# A minibinder against a GreA/GreB C-terminal domain protein

The target is a transcription elongation factor GreA/GreB C-terminal domain-containing protein from Pseudomonadaceae.

Target sequence: METQRVVALIVEQLEHDRAVAHASLKAAHEAATHEESKAENKYDTRGLEAAYLADGQRRRLAEIETALAAYRNLQAGSQYAVVRVGALVLLESEGAERWVFLGPDGAGLKVTLHGAEVLVISPRSPLGAAILGMALDDEVDVNVGGRRHRYSIVHIA

Starting binder: SLTPRERIRRRLEIIERVGPSREAQVERIKRYGRKLSREEVEILIEVAKEFGYSDEDDGGLFSYLLQ

The predicted pose of the binder on its target:
């Protein structure tokens, strides 16, 4: 199913992001420890700066693990009567079409399936909140980037 | 901006692209028409005729849309 393939691509991207964040955390942690043990000058802040970067990566890793857990628990679905979490949805606005996947997490990710870009959205984002529970051919108005956009739900895969 | 006719035409193009059967496409055109104004329903019927839909082949589709 196309929806299951989209989920697999999202998980693959999250797993890649986890590996990158993990390597970055390890490098920052090693730099922080090295600079602390070699600090001979009270004005050398390189160890402190590396520690701040490590904290950021640690937080990012926790967020990625939360997202991966949500996707592992997601029951992949098809042919929903209304938009729900797990739906792959085609939107249309002013003649332009856009594929979105309403995921439990990972909003902002983009994956490509058969040459078409799919944007991941969530119930917590303006577009995801607006289309959740809507049916085919319903219209929604959404404020995105300070601009008002009107979308039609033209397919739920 | 698209005109009402252009929007309706594009919607029918999508319905034919994504619909699994002619019967499913007809049922969706009925549901879509319920969301339209009377003026827009009249446009929908004109465009659907151009796409080859008919009352004879499609279970009274236009009669349904006009009621």
């Amino acid at each position: 199913m196309e929806t299951q393939r989209v989920v697999a691509l999202i998980v693959e991207q999250l797993e890649h992001d986890r590996a990158v964040a993990h390597a970055s955390l390890k490098a920052a942690h090693e730099a922080a420890t090295h600079e602390e043990s070699k600090a001979e000058n009270k004005y050398d802040t390189r160890g402190l700066e590396a520690a701040y970067l490590a904290d950021g990566q640690r937080r990012r890793l926790a967020e990625i693990e939360t997202a991966l857990a949500a996707y592992r628990n997601l029951q992949a679905g098809s042919q929903y009567a209304v938009v729900r979490v797990g739906a792959l949805v085609l939107l249309e606005s002013e003649g332009a079409e856009r594929w979105v996947f309403l995921g439990p997490d990972g909003a902002g990710l983009k994956v490509t399936l058969h040459g078409a870009e799919v944007l991941v959205i969530s119930p917590r984002s303006p577009l995801g909140a607006a289309i959740l529970g809507m049916a085919l051919d319903d219209e929604v108005d959404v404020n995105v980037g300070g601009r008002r956009h009107r979308y039609s739900i033209v397919h739920i895969a | 901006s698209l005109t009402p006719r252009e929007r309706i035409r594009r919607r029918l193009e999508i319905i034919e692209r994504v619909g699994p059967s002619r019967e499913a496409q007809v049922e969706r055109i009925k549901r879509y028409g319920r969301k339209l104004s009377r003026e827009e329903v009249e446009i929908l019927i004109e465009v659907a005729k151009e796409f080859g839909y008919s009352d004879e082949d499609d279970g009274g589709l236009f009669s349904y849309l006009l009621q």

All structures and binding outcomes described here are computed predictions, not measurements.

## Helix 1 beside the target's Glu97 and His155

The first design makes Val18Ile in the binder's helix 1, where valine rests against the target's His155. It is a poorer predicted binder, so the starting design remains the parent sequence. Isoleucine still touches only His155, suggesting that it adds bulk without reaching a new partner.

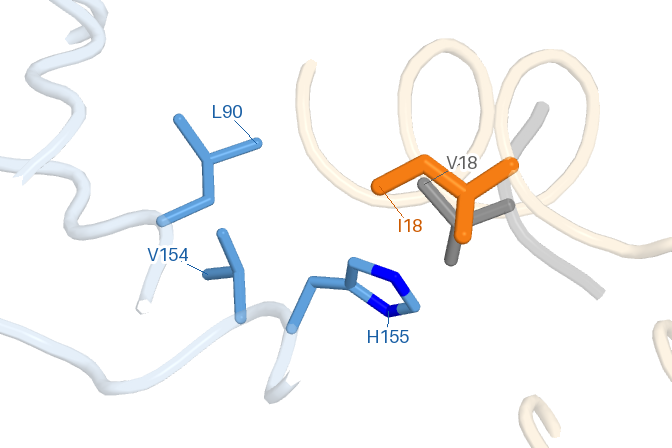
Val18Ile, with the old side chain gray, the new one orange, and target Leu90, Val154 and His155 blue. Throughout, dashed lines are the polar contacts of just the one model drawn; the text counts only contacts that most of the models share.

Arg17Phe/Val18Leu/Arg28Lys alters that position along with two arginines. Arg17 forms a salt bridge with target Glu97, while Arg28 in helix 2 lies against target Leu136, pairs with Asp137 and hydrogen-bonds to the Val154 backbone. The combination is predicted to be severely damaging, and no reliable complex emerges. Phenylalanine cannot form a salt bridge and lysine offers fewer hydrogen bonds than arginine, so either could contribute.

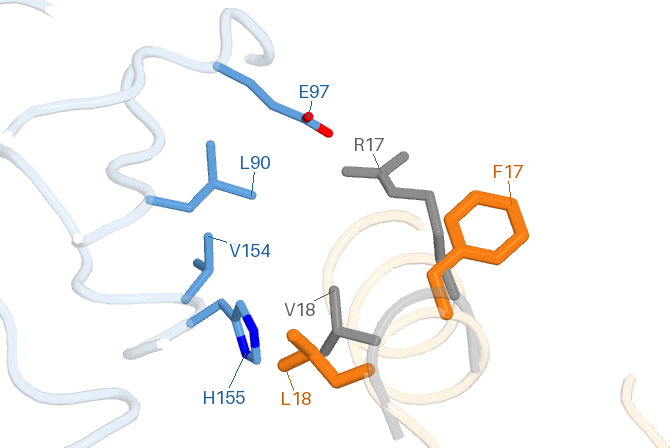
Arg17Phe/Val18Leu overlaid on the parent pose, near target Leu90, Glu97, Val154 and His155.

Ser1Ala/Arg17Glu changes the binder's first residue, which grazes target Glu94, and reverses the charge facing Glu97. Predicted binding is poorer. Neither new residue holds a contact, and the binder shifts, losing the salt bridge from its Arg11 to target Asp137. Repulsion by Glu97 is a plausible cause.

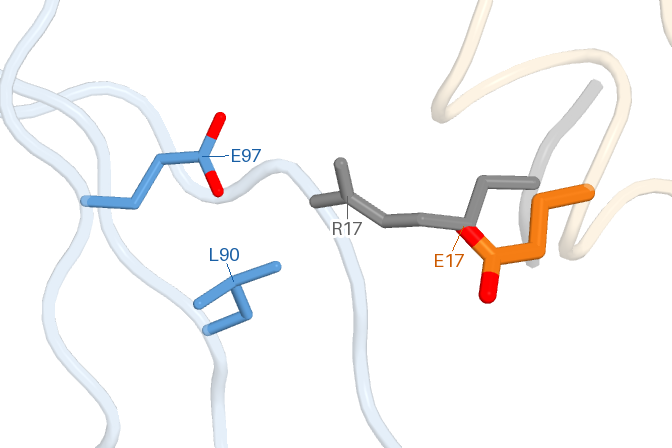
Arg17Glu beside target Leu90 and Glu97.

## An outlying loop and helix 2

Gly59Asp falls in a binder loop with no steady target contact. This design is a better predicted binder and becomes the parent sequence. Asp59 also stays clear of the target, so the contacts do not explain the gain.

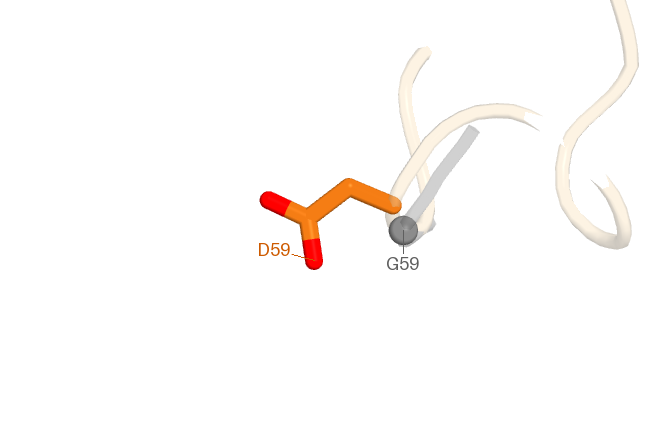
Gly59Asp, with no target residue near enough to draw.

In helix 2, Lys35Asp replaces a lysine that leans on target Asp137 and forms a salt bridge with Asp138. The mutation is predicted to be very damaging. Aspartate keeps neither contact, probably because the two target carboxylates repel it.

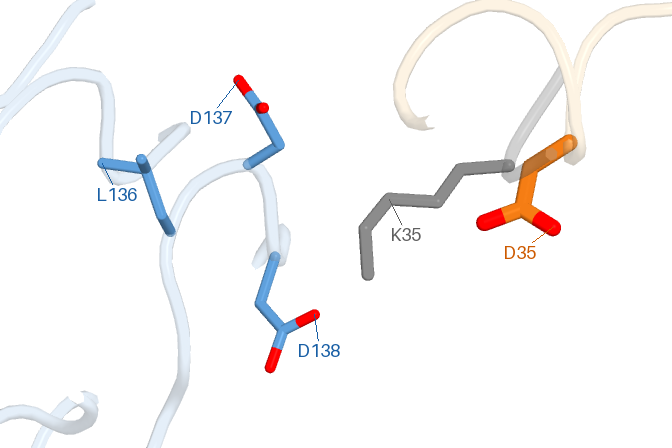
Lys35Asp with target Leu136, Asp137 and Asp138.

## Helix 1 across the target's strands

Arg11Leu/Val18Phe changes the valine on target His155 and an arginine that pairs with target Glu92 and Asp137, hydrogen-bonds to Ser152 and touches Val154. The result is a poorer predicted binder. Phe18 reaches target Leu90 and Trp99 as well as His155, but Leu11 only brushes Asp137. Losing the polar network seems to outweigh the wider packing.

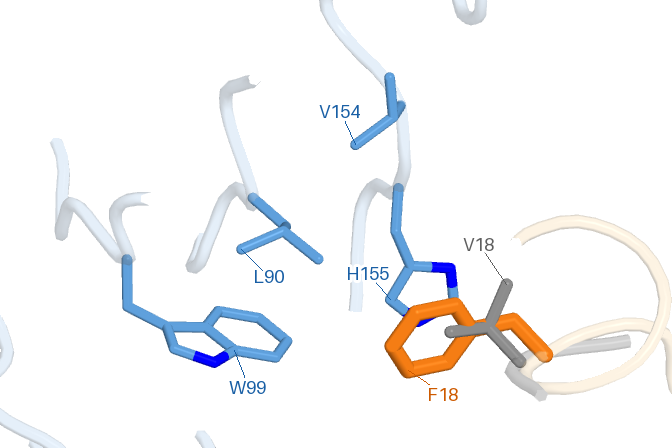
Val18Phe among target Leu90, Trp99, Val154 and His155.

Ile14Val shortens a binder side chain lying against target Glu97 and Val154. It is predicted to be tolerated, with little change, and the parent sequence keeps isoleucine. Valine retains only Val154, which suggests that packing against Glu97 is dispensable.

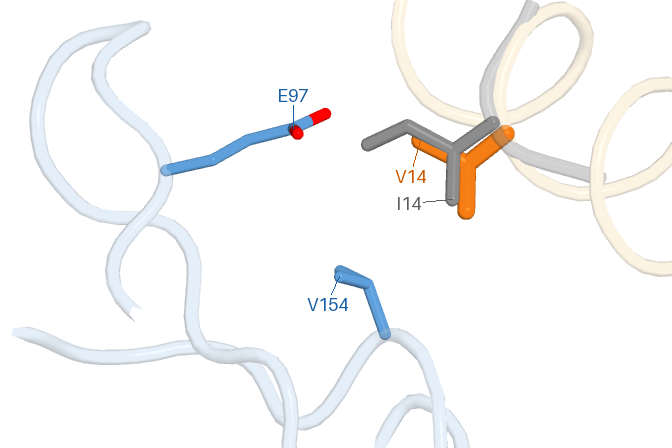
Ile14Val next to target Glu97 and Val154.

Arg10Tyr/Arg11Val replaces the arginine resting on target Gly95 and the one bridging Glu92 and Asp137. A far poorer predicted binder results, with no dependable placement on the target. Valine cannot reproduce Arg11's polar bonds, a likely cause, though the tyrosine may add to the loss.

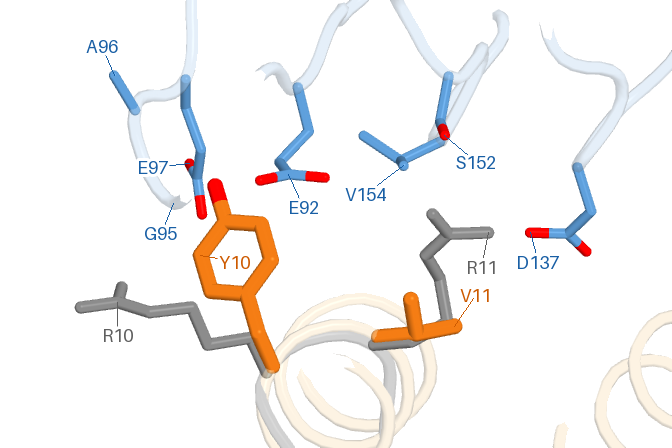
Arg10Tyr/Arg11Val overlaid on the parent pose, with target Glu92, Gly95, Ala96, Glu97, Asp137, Ser152 and Val154.

Ile14Tyr/Arg28Lys enlarges the residue over target Glu97 and Val154 and swaps the arginine spanning Leu136, Asp137 and the Val154 backbone. The pair is predicted to be highly damaging, and the binding mode becomes uncertain. Tyrosine may crowd the site, or lysine's charge alone may not replace arginine's branched tip.

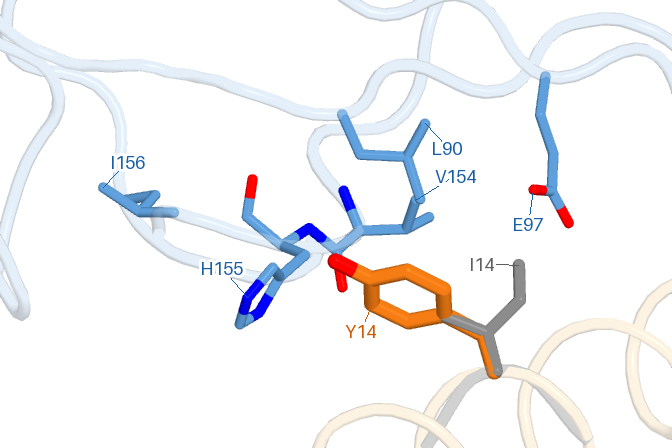
Ile14Tyr overlaid on the parent pose, with target Leu90, Glu97, Val154, His155 and Ile156.

Arg11Gln/Arg17Tyr removes the helix 1 charges that pair with target Glu92, Asp137 and Glu97. Predicted binding is much poorer. The binder adopts a different pose, with Gln11 hydrogen-bonded to target Lys110. Its Tyr17 sits among target Leu127, Val142, Val144 and Tyr151, bonding to Tyr151 and, backbone to backbone, to Leu127. The original salt bridges probably help determine where the binder docks.

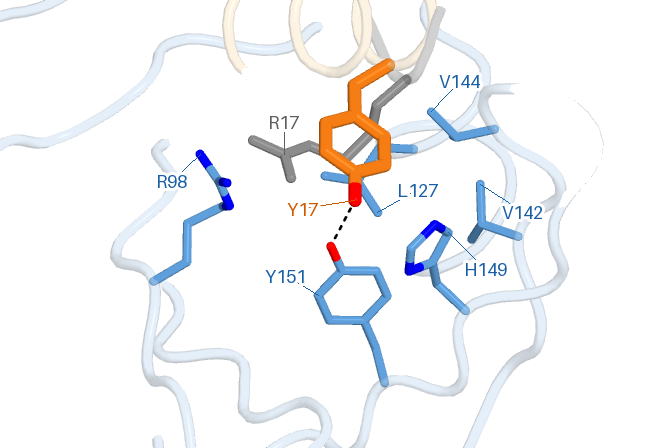
Arg17Tyr with the parent binder overlaid on the new pose, near target Arg98, Leu127, Val142, Val144, His149 and Tyr151.

## Both helices around the target's Asp137

Ala24Glu changes a helix 2 residue that makes no lasting target contact. The predicted damage is large. Glu24 makes none either, but binder Arg11 loses its salt bridge to target Asp137 and Tyr32 its packing there, while binder Arg31 and Lys35 gain bonds to that aspartate. Binder Leu2 also leaves target Glu94. The added charge may disturb this network indirectly.

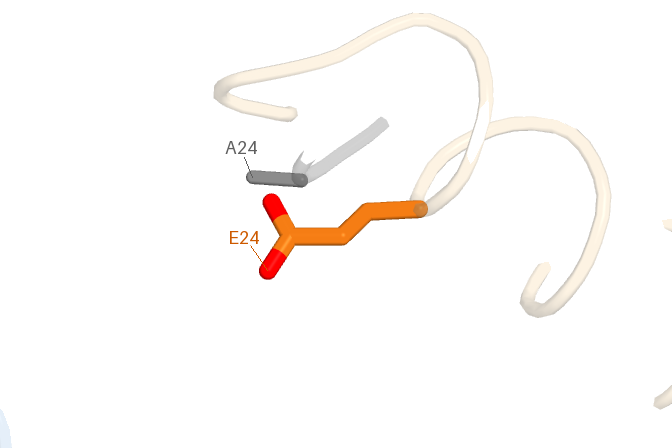
Ala24Glu, with no target residue within drawing range.

Arg10Gln/Arg11Tyr/Lys35Asn neutralizes three binder residues: one on target Gly95, one bridging Glu92 and Asp137, and one paired with Asp138. This is a much poorer predicted binder, without a trustworthy pose. Neutral side chains presumably complement the acidic surface less well.

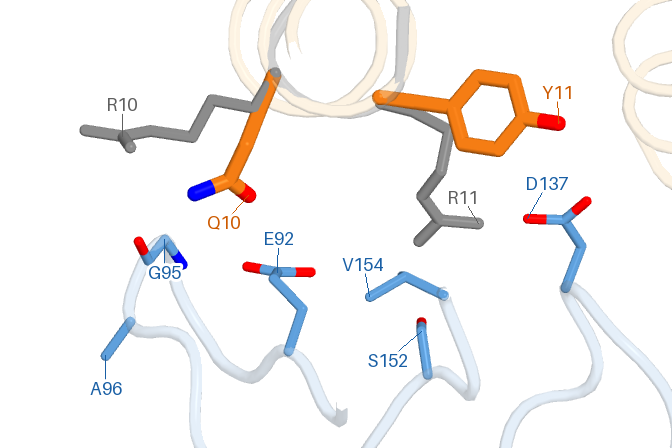
Arg10Gln/Arg11Tyr overlaid on the parent pose, with target Glu92, Gly95, Ala96, Asp137, Ser152 and Val154.

Arg17Tyr/Val18Met/Tyr32Arg replaces the partners of target Glu97, His155 and Asp137, respectively. Together the mutations are predicted to be strongly damaging, and the binder cannot be placed with confidence. Removing the salt bridge or the Tyr32 ring could be responsible, but the effects cannot be separated.

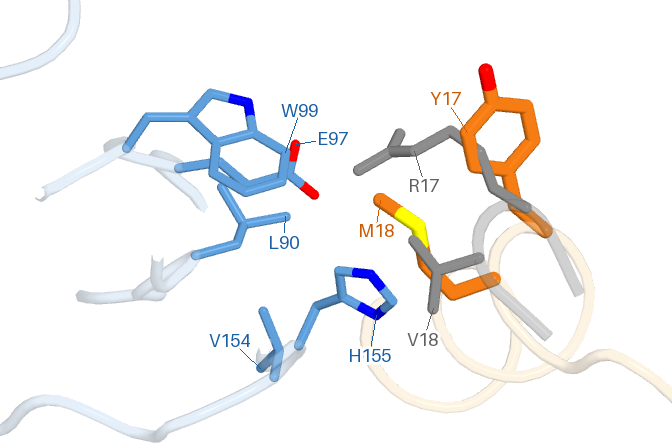
Arg17Tyr/Val18Met with target Leu90, Glu97, Trp99, Val154 and His155.

Tyr32Asp changes only the helix 2 tyrosine lying against target Asp137. The design is a far poorer predicted binder and has no well-defined pose. It probably suffers both from losing the ring's packing and from placing one carboxylate beside another.

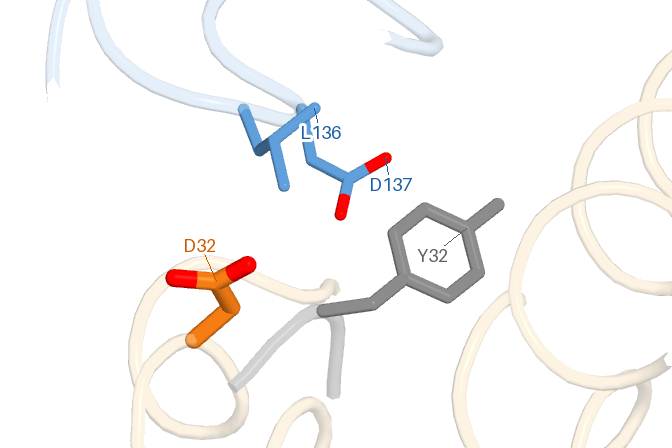
Tyr32Asp overlaid on the parent pose, beside target Leu136 and Asp137.

## The binder's N-terminus and the two helices

In Ser1Tyr/Leu2Tyr/Arg28Met, the old serine skims target Glu94, the leucine contacts it through packing and a backbone hydrogen bond, and the arginine engages Leu136, Asp137 and Val154. The set is predicted to be very damaging, leaving no credible complex. Methionine cannot supply Arg28's polar bonds, which may explain this, although the tyrosines could also matter.

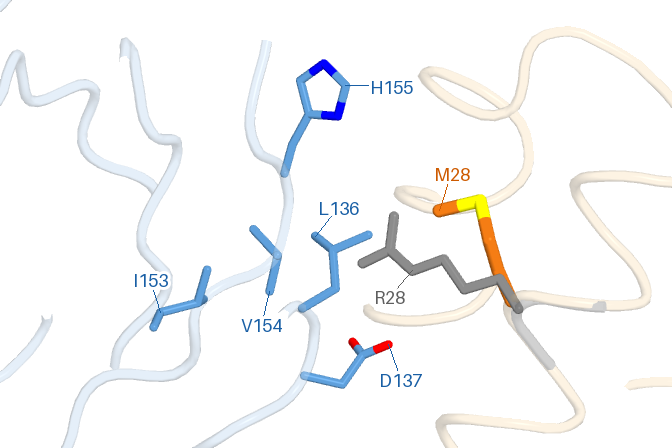
Arg28Met overlaid on the parent pose, with target Leu136, Asp137, Ile153, Val154 and His155.

Leu2Gln/Gln25Arg replaces the leucine on target Glu94 and a helix 2 glutamine with no stable target contact. The pair is predicted to be advantageous and joins Gly59Asp in the parent sequence. Neither new residue steadily touches the target, but binder Arg10 gains a salt bridge to target Glu92. Extra positive charge may suit this acidic site, though neither mutation is tested alone.

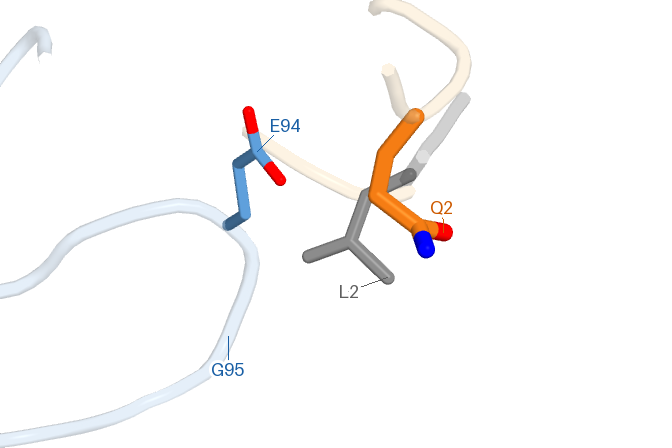
Leu2Gln near target Glu94 and Gly95.

Gln2Leu/Val18Phe/Gly19Glu changes the valine on target His155 and two loop residues that lack steady contacts. It gives a better predicted binder, which becomes the parent sequence. Leu2 regains its contacts with target Glu94, Phe18 spreads over target Leu90, Trp99 and His155, and Glu19 just reaches target Leu136. Binder Arg10 loses its bridge to Glu92. Broader nonpolar packing may account for some of the gain.

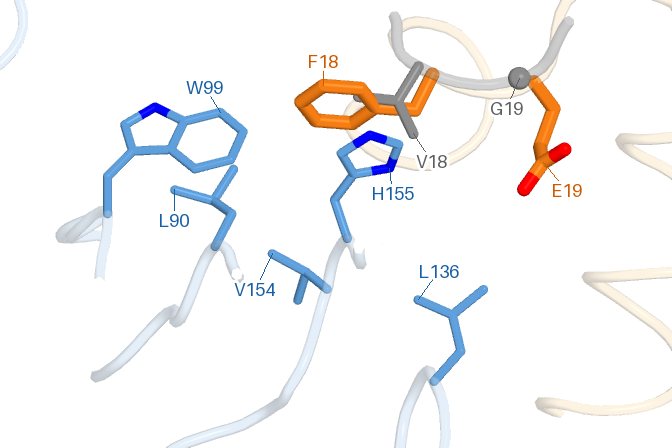
Val18Phe/Gly19Glu with target Leu90, Trp99, Leu136, Val154 and His155.

Phe18Val takes the ring off target Leu90, Trp99 and His155 and leaves the other mutations in place. The reversion is predicted to be severely damaging and is not kept. Of those partners, valine reaches only His155. Binder Arg10 and Ile14 gain contacts with target Gly95 and Glu97, while Leu2 loses its hydrogen bond. This single change isolates Phe18's value in this sequence, probably because its ring covers a patch that valine cannot span.

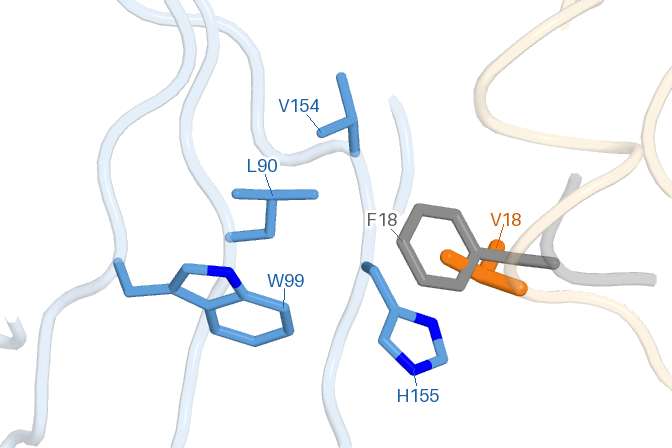
Phe18Val among target Leu90, Trp99, Val154 and His155.

## The whole interface

The best design carries Val18Phe/Gly19Glu/Gln25Arg/Gly59Asp. It is a far better predicted binder than the start, and its interface is modelled with confidence.

Final sequence: SLTPRERIRRRLEIIERFEPSREARVERIKRYGRKLSREEVEILIEVAKEFGYSDEDDDGLFSYLLQ

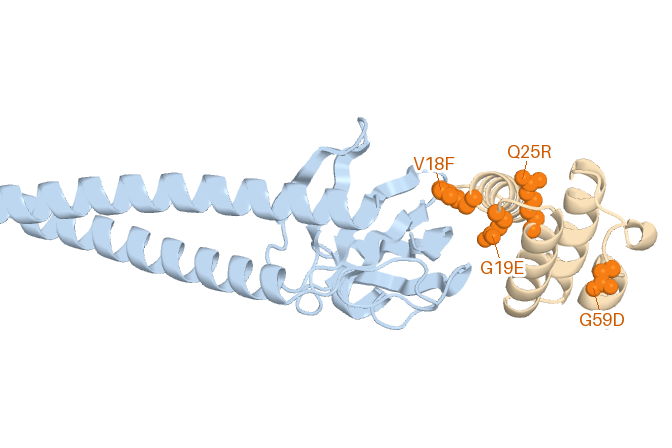
The final complex, with the target pale blue, the binder pale orange and side chains that differ from the start as orange spheres.

The predictions favor a binder that meets the target's acidic residues with positive charge: Arg11 and Arg28 at target Asp137, Arg17 at Glu97, and Lys35 at Asp138. Arginine seems especially suited to positions 11 and 28, where it also hydrogen-bonds and packs, although both are changed only alongside other residues.

They also favor aromatic packing, with Phe18 across target Leu90, Trp99 and His155, and Tyr32 against target Asp137. Binder position 14 accepts isoleucine or valine over target Val154.

The predictions argue against acidic residues at binder positions 24, 32 and 35, and probably 17, against valine or isoleucine at 18, and against giving up the arginines' salt bridges for hydrophobic bulk.